Q: What chemical problem does this site on U6 snRNA-associated Sm-like protein LSm6 pose for an antibody Fv?

The target sequence is: MDESPRPPSDQSPPPPPPGAQSHTGSPTDFLKGIVGKRVIVRLTSGVDYRGVLSCLDGFMNIALEQTEEHVNGVVTNRYGDAFIRGNNVLYISAAEPL

The starting design is: VH: QVQLVQSGAEVKKPGSSVKVSCKASGGTSRALTDHWVRQAPGQGLEWMGGIFRKFGVPDYNQRFKGRVTITADESTSTAYMELSSLRSEDTAVYYCAREVWDDDVLFLIVYWGQGTLVTVSS VL: DIVMTQTPLSLSVTPGQPASISCRSSQSVENPFGLTMLHWYLQKPGQSPQLLIYFISNRLSGVPDRFSGSGSGTDFTLKISRVEAEDVGVYYCMQMHDRSVTFGQGTKLEIK

Co-folded model of the target and the binder:
């Protein structure tokens, strides 16, 4: 049985909105801070993709590099460049403290 | 500064197809998605669709019900919009426009082509 | 589909006087990052549309400070504090939330 990561805001139901998790500044400042950085993209399916964020458009279409698929906290696949269509994205967070 | 240059005006018969090109040049902006917008004479702006250029993945306005095909050729910096089964109501100016991400500007459609007049008449 | 409704559809203004254009969306246009995907464009006669205001209230570089945007929820406003002859054209609000782009009907601004 996989457990949720130990997030700073564990007592906050419902889950935090995408992009709001790790930052007290504006949404624009968060987005500028994660381009070129390692991110975690959680899909609506519950699967995580970890990789370097290379491109993100206004429809939340996402391009990642050096991508790992994580299911229940375990790496299940590795990809080079990956595309994630925005309608499948639940949230994006930084993999490391900004 | 990005420039978008579109192919020239066309006159088409009902039932035929048109393919409009949009070539980009210049600029250092991160180009994300190219969009297509049309404007019938005396009318407002209508979004047709766009293409996430890095992976060539399109999104379409459902109003066009599969009559629109949007593609991109990164080797020539050119996007295309093809509209099939033309009707007289498709007479319009067709614009390409580019969504960019720069240091100060995110997810904004800033650059527009000059427009391509397509006239559909018998 | 998100419907964008502008009022008025036509506006005739004496030079130097203010103008105000309202835009209402049929539903929220805020994305998951908390950005409100509401922008204003001007199409001058014979020209392609040009971006003026983005994310409700931010002026694009080069846009005069007599233009301002405001709003919250589903109600948005573009104001011109002192209309000049170069401001003539059609103003569009636009949303690009939820994988769609829709424009308001346009507001034609004329000098009178």
């Amino acid at each position: 049985m996989d457990e949720s990561p130990r997030p700073p805001s564990d007592q906050s139901p419902p889950p935090p909105p995408p992009g709001a998790q790790s930052h007290t500044g504006s949404p624009t400042d968060f987005l500028k801070g994660i381009v070129g950085k390692r991110v975690i993209v959680r899909l609506t399916s519950g699967v995580d993709y970890r990789g370097v964020l290379s491109c993100l458009d206004g429809f939340m279409n996402i391009a990642l590099e050096q991508t790992e698929e994580h299911v229940n906290g375990v790496v299940t696949n590795r990809y080079g460049d990956a595309f994630i269509r925005g309608n499948n994205v639940l949230y994006i967070s930084a993999a490391e403290p900004l | 500064q990005v420039q978008l240059v579109q192919s020239g005006a066309e006159v088409k018969k009902p039932g035929s197809s048109v393919k409009v090109s949009c070539k980009a040049s210049g600029g250092t902006s991160r180009a994300l998605t190219d969009h297509w917008v049309r404007q019938a004479p005396g009318q407002g702006l209508e979004w047709m669709g766009g293409i996430f250029r890095k992976f060539g993945v399109p999104d379409y306005n459902q109003r066009f019900k599969g009559r629109v095909t949007i593609t991109a050729d990164e080797s020539t910096s050119t996007a295309y919009m093809e509209l099939s089964s033309l009707r007289s109501e498709d007479t319009a100016v067709y614009y390409c426009a580019r969504e960019v991400w720069d240091d100060d500007v995110l997810f904004l459609i800033v650059y527009w082509g000059q427009g391509t007049l397509v006239t559909v008449s018998s | 589909d998100i419907v964008m409704t502008q009022t008025p559809l036509s506006l005739s203004v004496t030079p130097g006087q203010p103008a105000s254009i309202s835009c209402r969306s049929s539903q929220s246009v805020e994305n998951p990052f908390g950005l409100t995907m509401l922008h204003w464009y001007l199409q001058k006669p014979g020209q392609s549309p040009q971006l003026l205001i983005y994310f409700i209230s931010n002026r694009l570089s080069g846009v005069p400070d007599r233009f301002s945007g405001s709003g919250s929820g589903t109600d948005f406003t573009l104001k011109i504090s002192r209309v000049e002859a170069e401001d003539v054209g059609v103003y569009y609000c636009m949303q690009m939330h939820d994988r769609s782009v829709t424009f308001g009907q346009g507001t034609k601004l004329e000098i009178k």

A: The site mixes exposed hydrophobic side chains with charged ones, so a binder must cover greasy surface while accommodating an aspartate and an arginine. All structures and outcomes here are computed, not measured. Numbering runs sequentially along each chain.

Q: Following heavy-chain p.Asp104Glu, how does binding compare with the start?

A: It is predicted to be comparable. Either acid only grazes target Lys32, so the extra length seems to offer little. The start remains the best design so far.

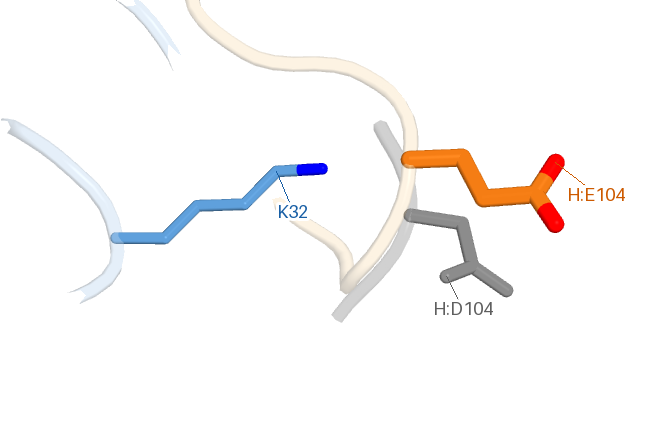
Heavy-chain p.Asp104Glu beside target Lys32, with the old side chain gray, the new orange and target residues blue. Only one of the repeated predictions is pictured each time, with dashes for its possible hydrogen bonds; some don't hold up in repeat predictions, and the text doesn't count them.

Q: What's the verdict on heavy-chain p.Phe52Ser?

A: Unfavourable, with weaker predicted binding. This CDR-H2 ring rests against target Cys55, Asp57, Asn61, Ala63 and Phe83. Serine reaches only Phe83, probably leaving a gap.

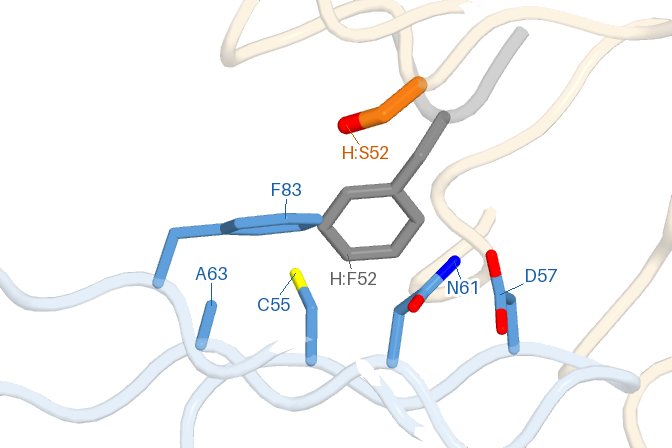
Heavy-chain p.Phe52Ser with target Cys55, Asp57, Asn61, Ala63 and Phe83.

Q: Where does heavy-chain p.Glu99Tyr/p.Phe107Tyr with light-chain p.Ser100Arg/p.Val101Phe stand?

A: Far behind the start in predicted binding, with no reliable placement. Originally, heavy-chain Glu99 hydrogen-bonds to the target's Gly58 backbone, heavy-chain Phe107 covers target Leu31 and Leu56, and light-chain Val101 meets target Phe59. Every replacement adds bulk, so crowding is plausible, but none can be singled out.

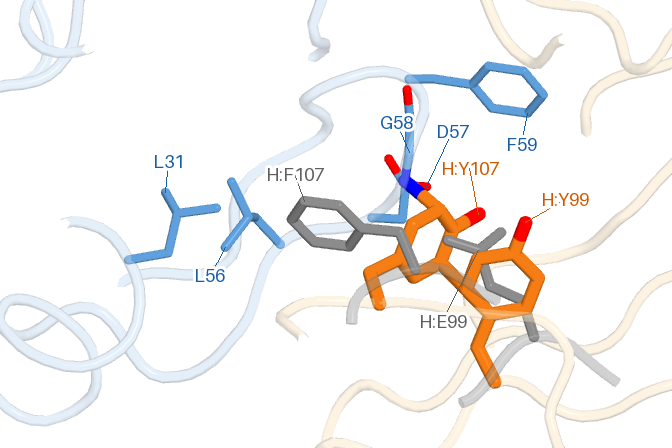
Heavy-chain p.Glu99Tyr/p.Phe107Tyr with target Leu31 and Leu56 through Phe59.

Q: Is heavy-chain p.Pro58Gln/p.Trp101Asn/p.Phe107Ile with light-chain p.Arg99Tyr an improvement or a regression?

A: Neither; it is modelled on par and is set aside. Heavy-chain position 58 loses its backbone hydrogen bond to target Arg85, and position 101 gives up target Leu31, Val35 and Leu56, while Ile107 keeps its predecessor's contacts. Light-chain Tyr99 adds hydrogen bonds to target Gly86 and Asn87, possibly offsetting those losses.

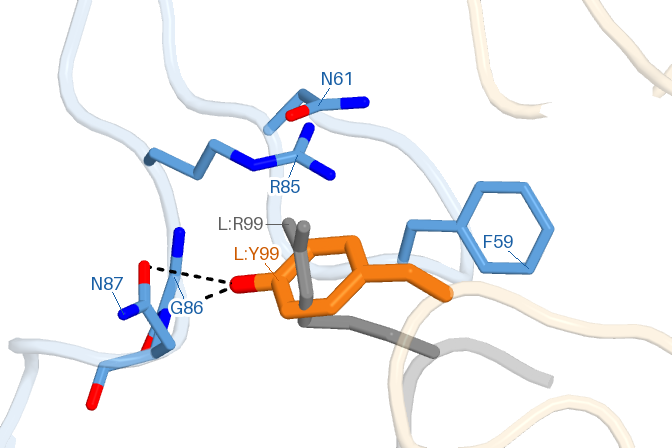
Light-chain p.Arg99Tyr with target Phe59, Arg85, Gly86 and Asn87.

Q: Tighter or looser after heavy-chain p.Phe52Lys/p.Phe55Ser?

A: Much looser, by prediction, and no dependable structure emerges. Both rings originally touch target Ala63 and Phe83. Swapping them for a charge and a small polar group probably dismantles that hydrophobic patch.

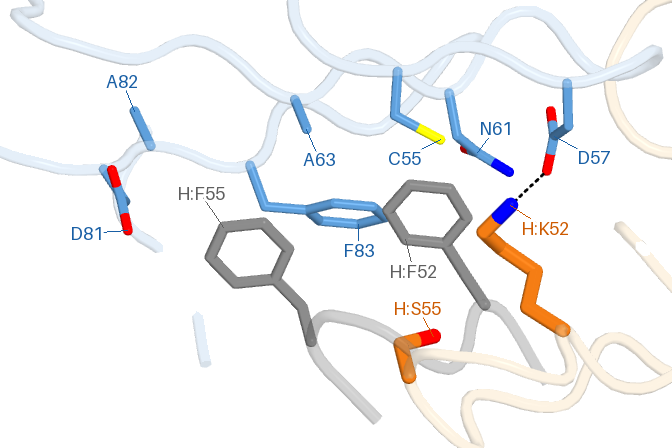
Heavy-chain p.Phe52Lys/p.Phe55Ser with target Cys55, Ala63, Ala82 and Phe83.

Q: Does heavy-chain p.Lys54Gly/p.Pro58Asn/p.Glu99Asp/p.Phe107Val leave binding intact?

A: No, it impairs predicted binding. In the heavy chain, Gly54 loses target Ala63, Asn58 loses the hydrogen bond to target Arg85, and Val107 falls short of target Leu31. Heavy-chain Asp99 still bonds to the target's Gly58 backbone. Several small losses may add up.

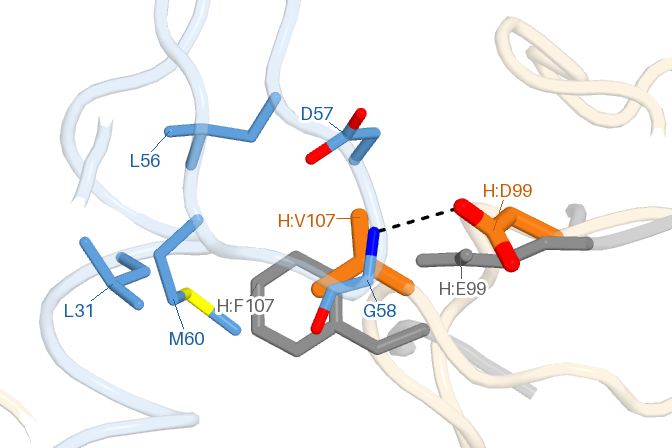
Heavy-chain p.Glu99Asp/p.Phe107Val with target Leu31, Leu56, Asp57 and Gly58.

Q: Following light-chain p.Arg99Gln, how does the binder compare with the start?

A: It is predicted to bind better and becomes the best design so far. The CDR-L3 arginine sits near target Arg85, positive against positive. Neutral glutamine keeps contact with target Phe59 and Asn87 and adds Gly86, probably relieving repulsion while still covering the surface.

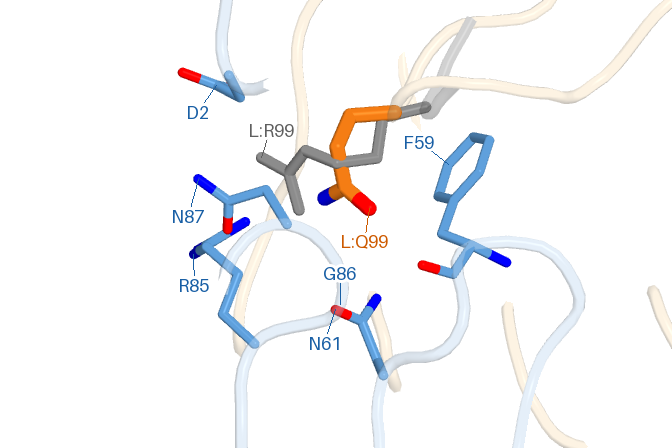
Light-chain p.Arg99Gln with target Phe59, Arg85, Gly86 and Asn87.

Q: On that background, what's the verdict on light-chain p.Asn31Ser/p.Phe33Glu?

A: Unfavourable: modelled binding weakens. In CDR-L1, Phe33 nestles among target Phe30, Leu31, Met60 and Ile92. Glutamate offers only a hydrogen bond to the Ile92 backbone, likely poor compensation in such greasy surroundings. Light-chain Ser31 also loses a faint contact with target Met60.

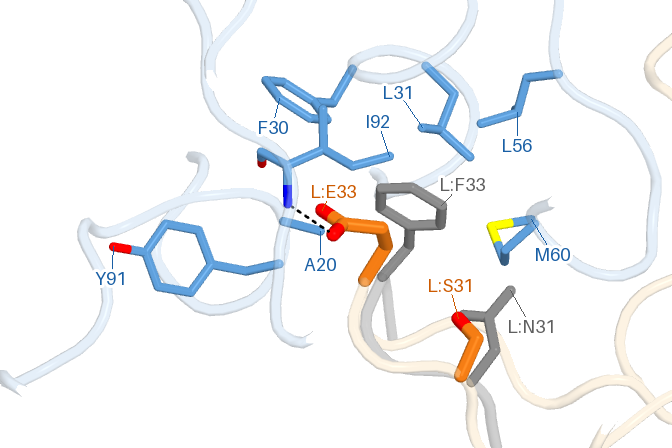
Light-chain p.Asn31Ser/p.Phe33Glu with target Phe30, Leu31, Met60 and Ile92.

Q: Where does heavy-chain p.Phe52Asp stand against the best design so far?

A: Behind it, the predictions say. Like serine, aspartate retains only target Phe83, again suggesting lost packing. Its charge may also sit badly near target Asp57.

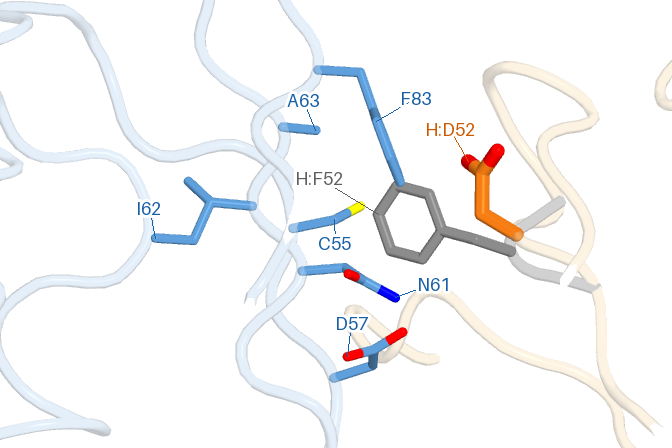
Heavy-chain p.Phe52Asp with target Cys55, Asp57, Ala63 and Phe83.

Q: Is heavy-chain p.Arg53Leu with light-chain p.Ser100Thr an improvement or a regression?

A: A predicted improvement, and both replacements carry forward. Heavy-chain position 53 has no lasting target contact either way, and light-chain position 100 still just brushes target Phe59. Heavy-chain Phe52 gains target Ile62, but the contacts don't clearly explain the result.

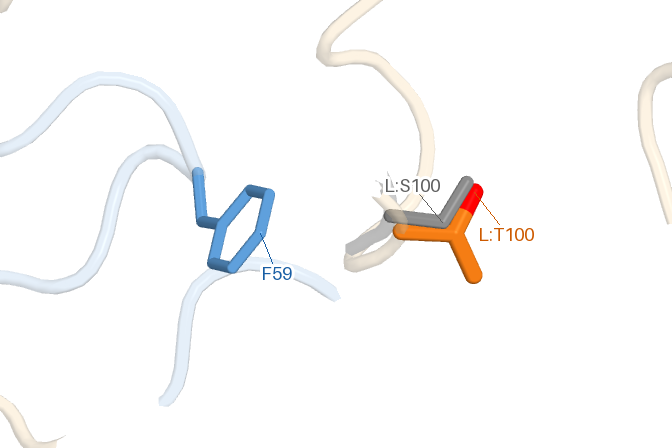
Light-chain p.Ser100Thr beside target Phe59.

Q: Tighter or looser after heavy-chain p.Val57Trp?

A: Looser, as modelled. Both side chains lie against target Phe83, so the bigger ring finds no new partner. It may fit awkwardly, though the contacts leave the cause open.

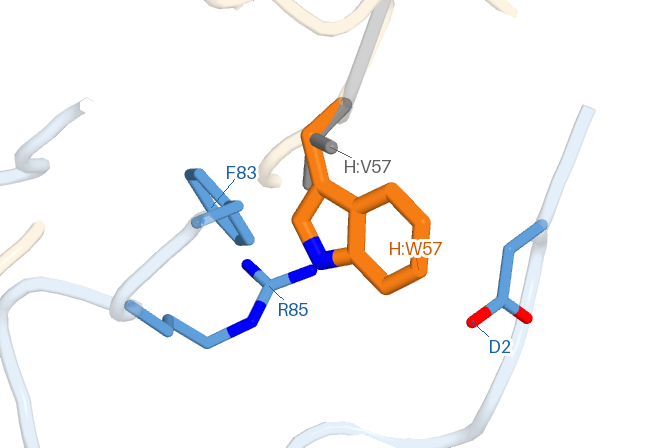
Heavy-chain p.Val57Trp near target Phe83 and Arg85, with the old binder overlaid on the new pose.

Q: Does light-chain p.Met96Val leave binding intact?

A: Yes, predicted binding is essentially untouched. The shorter valine loses target Gly58 but keeps Phe59, which may be enough. Methionine stays.

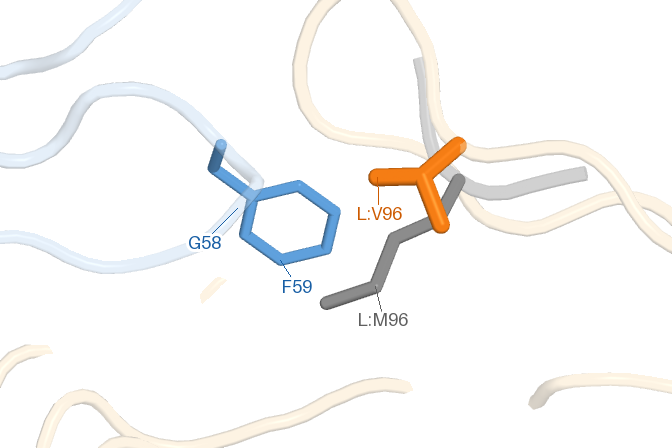
Light-chain p.Met96Val with target Gly58 and Phe59.

Q: Following heavy-chain p.Thr33Ser with light-chain p.Ile56Val, how does binding compare?

A: It is computed to match the best design so far, which stands. Serine's hydroxyl preserves threonine's hydrogen bond to target Asp57, and neither residue at light-chain position 56 steadily engages the target.

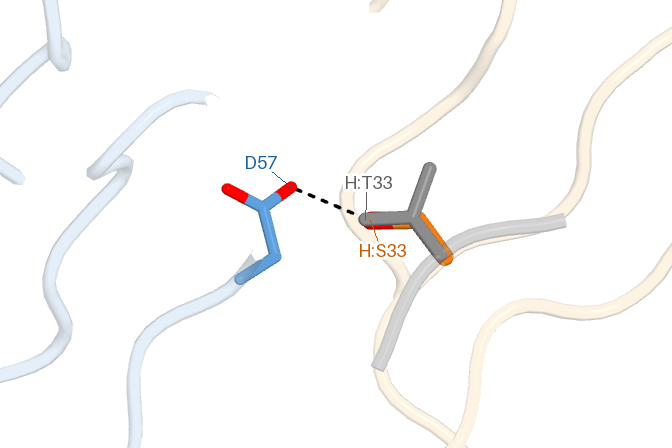
Heavy-chain p.Thr33Ser beside target Asp57.

Q: What's the verdict on heavy-chain p.Arg30Asn/p.Leu32Ile/p.Leu106Glu with light-chain p.Met96Gln?

A: Neutral in the predictions, so nothing is kept. Heavy-chain Asn30 loses a hydrogen bond to the target's Ser54 backbone, and heavy-chain Glu106 largely abandons target Thr28, Leu31 and Lys32. Perhaps compensating, heavy-chain Ile32 adds target Leu56, and heavy-chain Lys54 gains a salt bridge with target Glu65. Light-chain Gln96 keeps methionine's contacts.

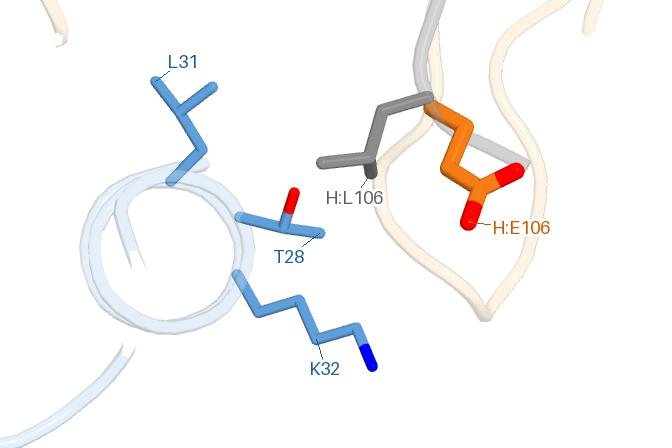
Heavy-chain p.Leu106Glu with target Thr28, Leu31 and Lys32.

Q: Where does heavy-chain p.Glu99Tyr with light-chain p.Gln99Phe stand?

A: Far behind in predicted binding, without a trustworthy pose. Beforehand, the glutamate bonds to the target's Gly58 backbone and the glutamine touches target Phe59, Gly86 and Asn87. Both designs containing heavy-chain Tyr99 fare very poorly, which casts suspicion on it, but neither isolates it.

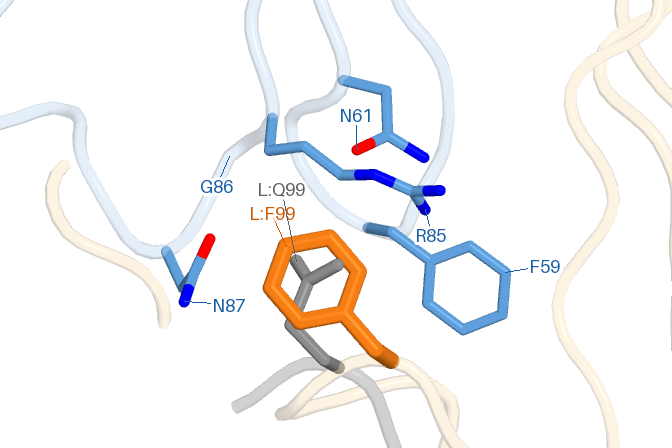
Light-chain p.Gln99Phe with target Phe59, Arg85, Gly86 and Asn87.

Q: Is heavy-chain p.Thr33Ser/p.Leu106Gly with light-chain p.Pro32Met/p.Phe33Leu an improvement or a regression?

A: An improvement in computed binding, and all four are kept. Light-chain Met32 reaches beyond target Met60 to Val89 and Leu90. Light-chain Leu33 holds target Phe30 and Met60 but releases Leu31 and Ile92. Heavy-chain Ser33 still bonds to target Asp57, while heavy-chain Gly106 merely skims target Leu31. Methionine's hydrophobic reach may outweigh the losses, but credit belongs to the group.

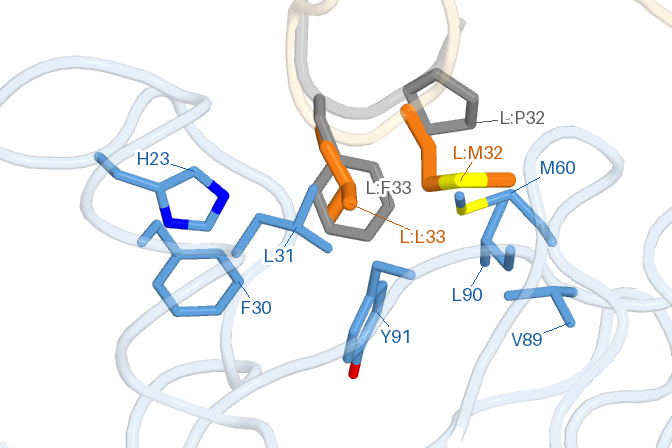
Light-chain p.Pro32Met/p.Phe33Leu with target Phe30, Met60, Val89 and Leu90.

Q: Which design is best overall?

A: That one, with a confidently modelled interface and far better predicted binding than the start. It carries heavy-chain p.Thr33Ser/p.Arg53Leu/p.Leu106Gly and light-chain p.Pro32Met/p.Phe33Leu/p.Arg99Gln/p.Ser100Thr.

Its sequence is: VH: QVQLVQSGAEVKKPGSSVKVSCKASGGTSRALSDHWVRQAPGQGLEWMGGIFLKFGVPDYNQRFKGRVTITADESTSTAYMELSSLRSEDTAVYYCAREVWDDDVGFLIVYWGQGTLVTVSS VL: DIVMTQTPLSLSVTPGQPASISCRSSQSVENMLGLTMLHWYLQKPGQSPQLLIYFISNRLSGVPDRFSGSGSGTDFTLKISRVEAEDVGVYYCMQMHDQTVTFGQGTKLEIK

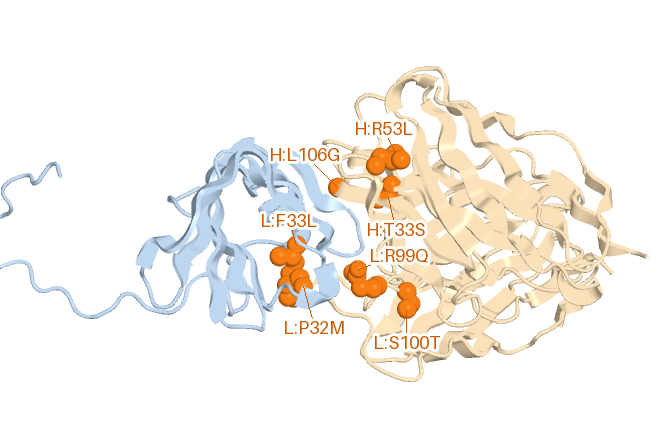
The final complex, with the target pale blue, the binder pale orange and changed side chains as orange spheres.

Q: What does this target want from a binder?

A: The predictions favour heavy-chain Phe52 over target Ala63 and Phe83, accompanied by heavy-chain Phe55 and a compact Val57. Heavy-chain Trp101 and Phe107 cover target Leu31 and Leu56, though one design replaces both and stays level. Heavy-chain His35 and Trp47 join light-chain Met96 and Val101 around target Phe59, and hydrophobic side chains at light-chain 32 and 33 suit the surface around target Met60.

Among polar groups, the favoured designs keep a hydroxyl at heavy-chain 33 for target Asp57, heavy-chain Glu99 for the target's Gly58 backbone, and heavy-chain Asp59 for a salt bridge with target Arg85, with neutral glutamine nearby at light-chain 99. The predictions argue against arginine there, small polar or charged residues at heavy-chain 52, and tryptophan at heavy-chain 57. Less certainly, since these come with other replacements, they disfavour glutamate at light-chain 33 and tyrosine at heavy-chain 99.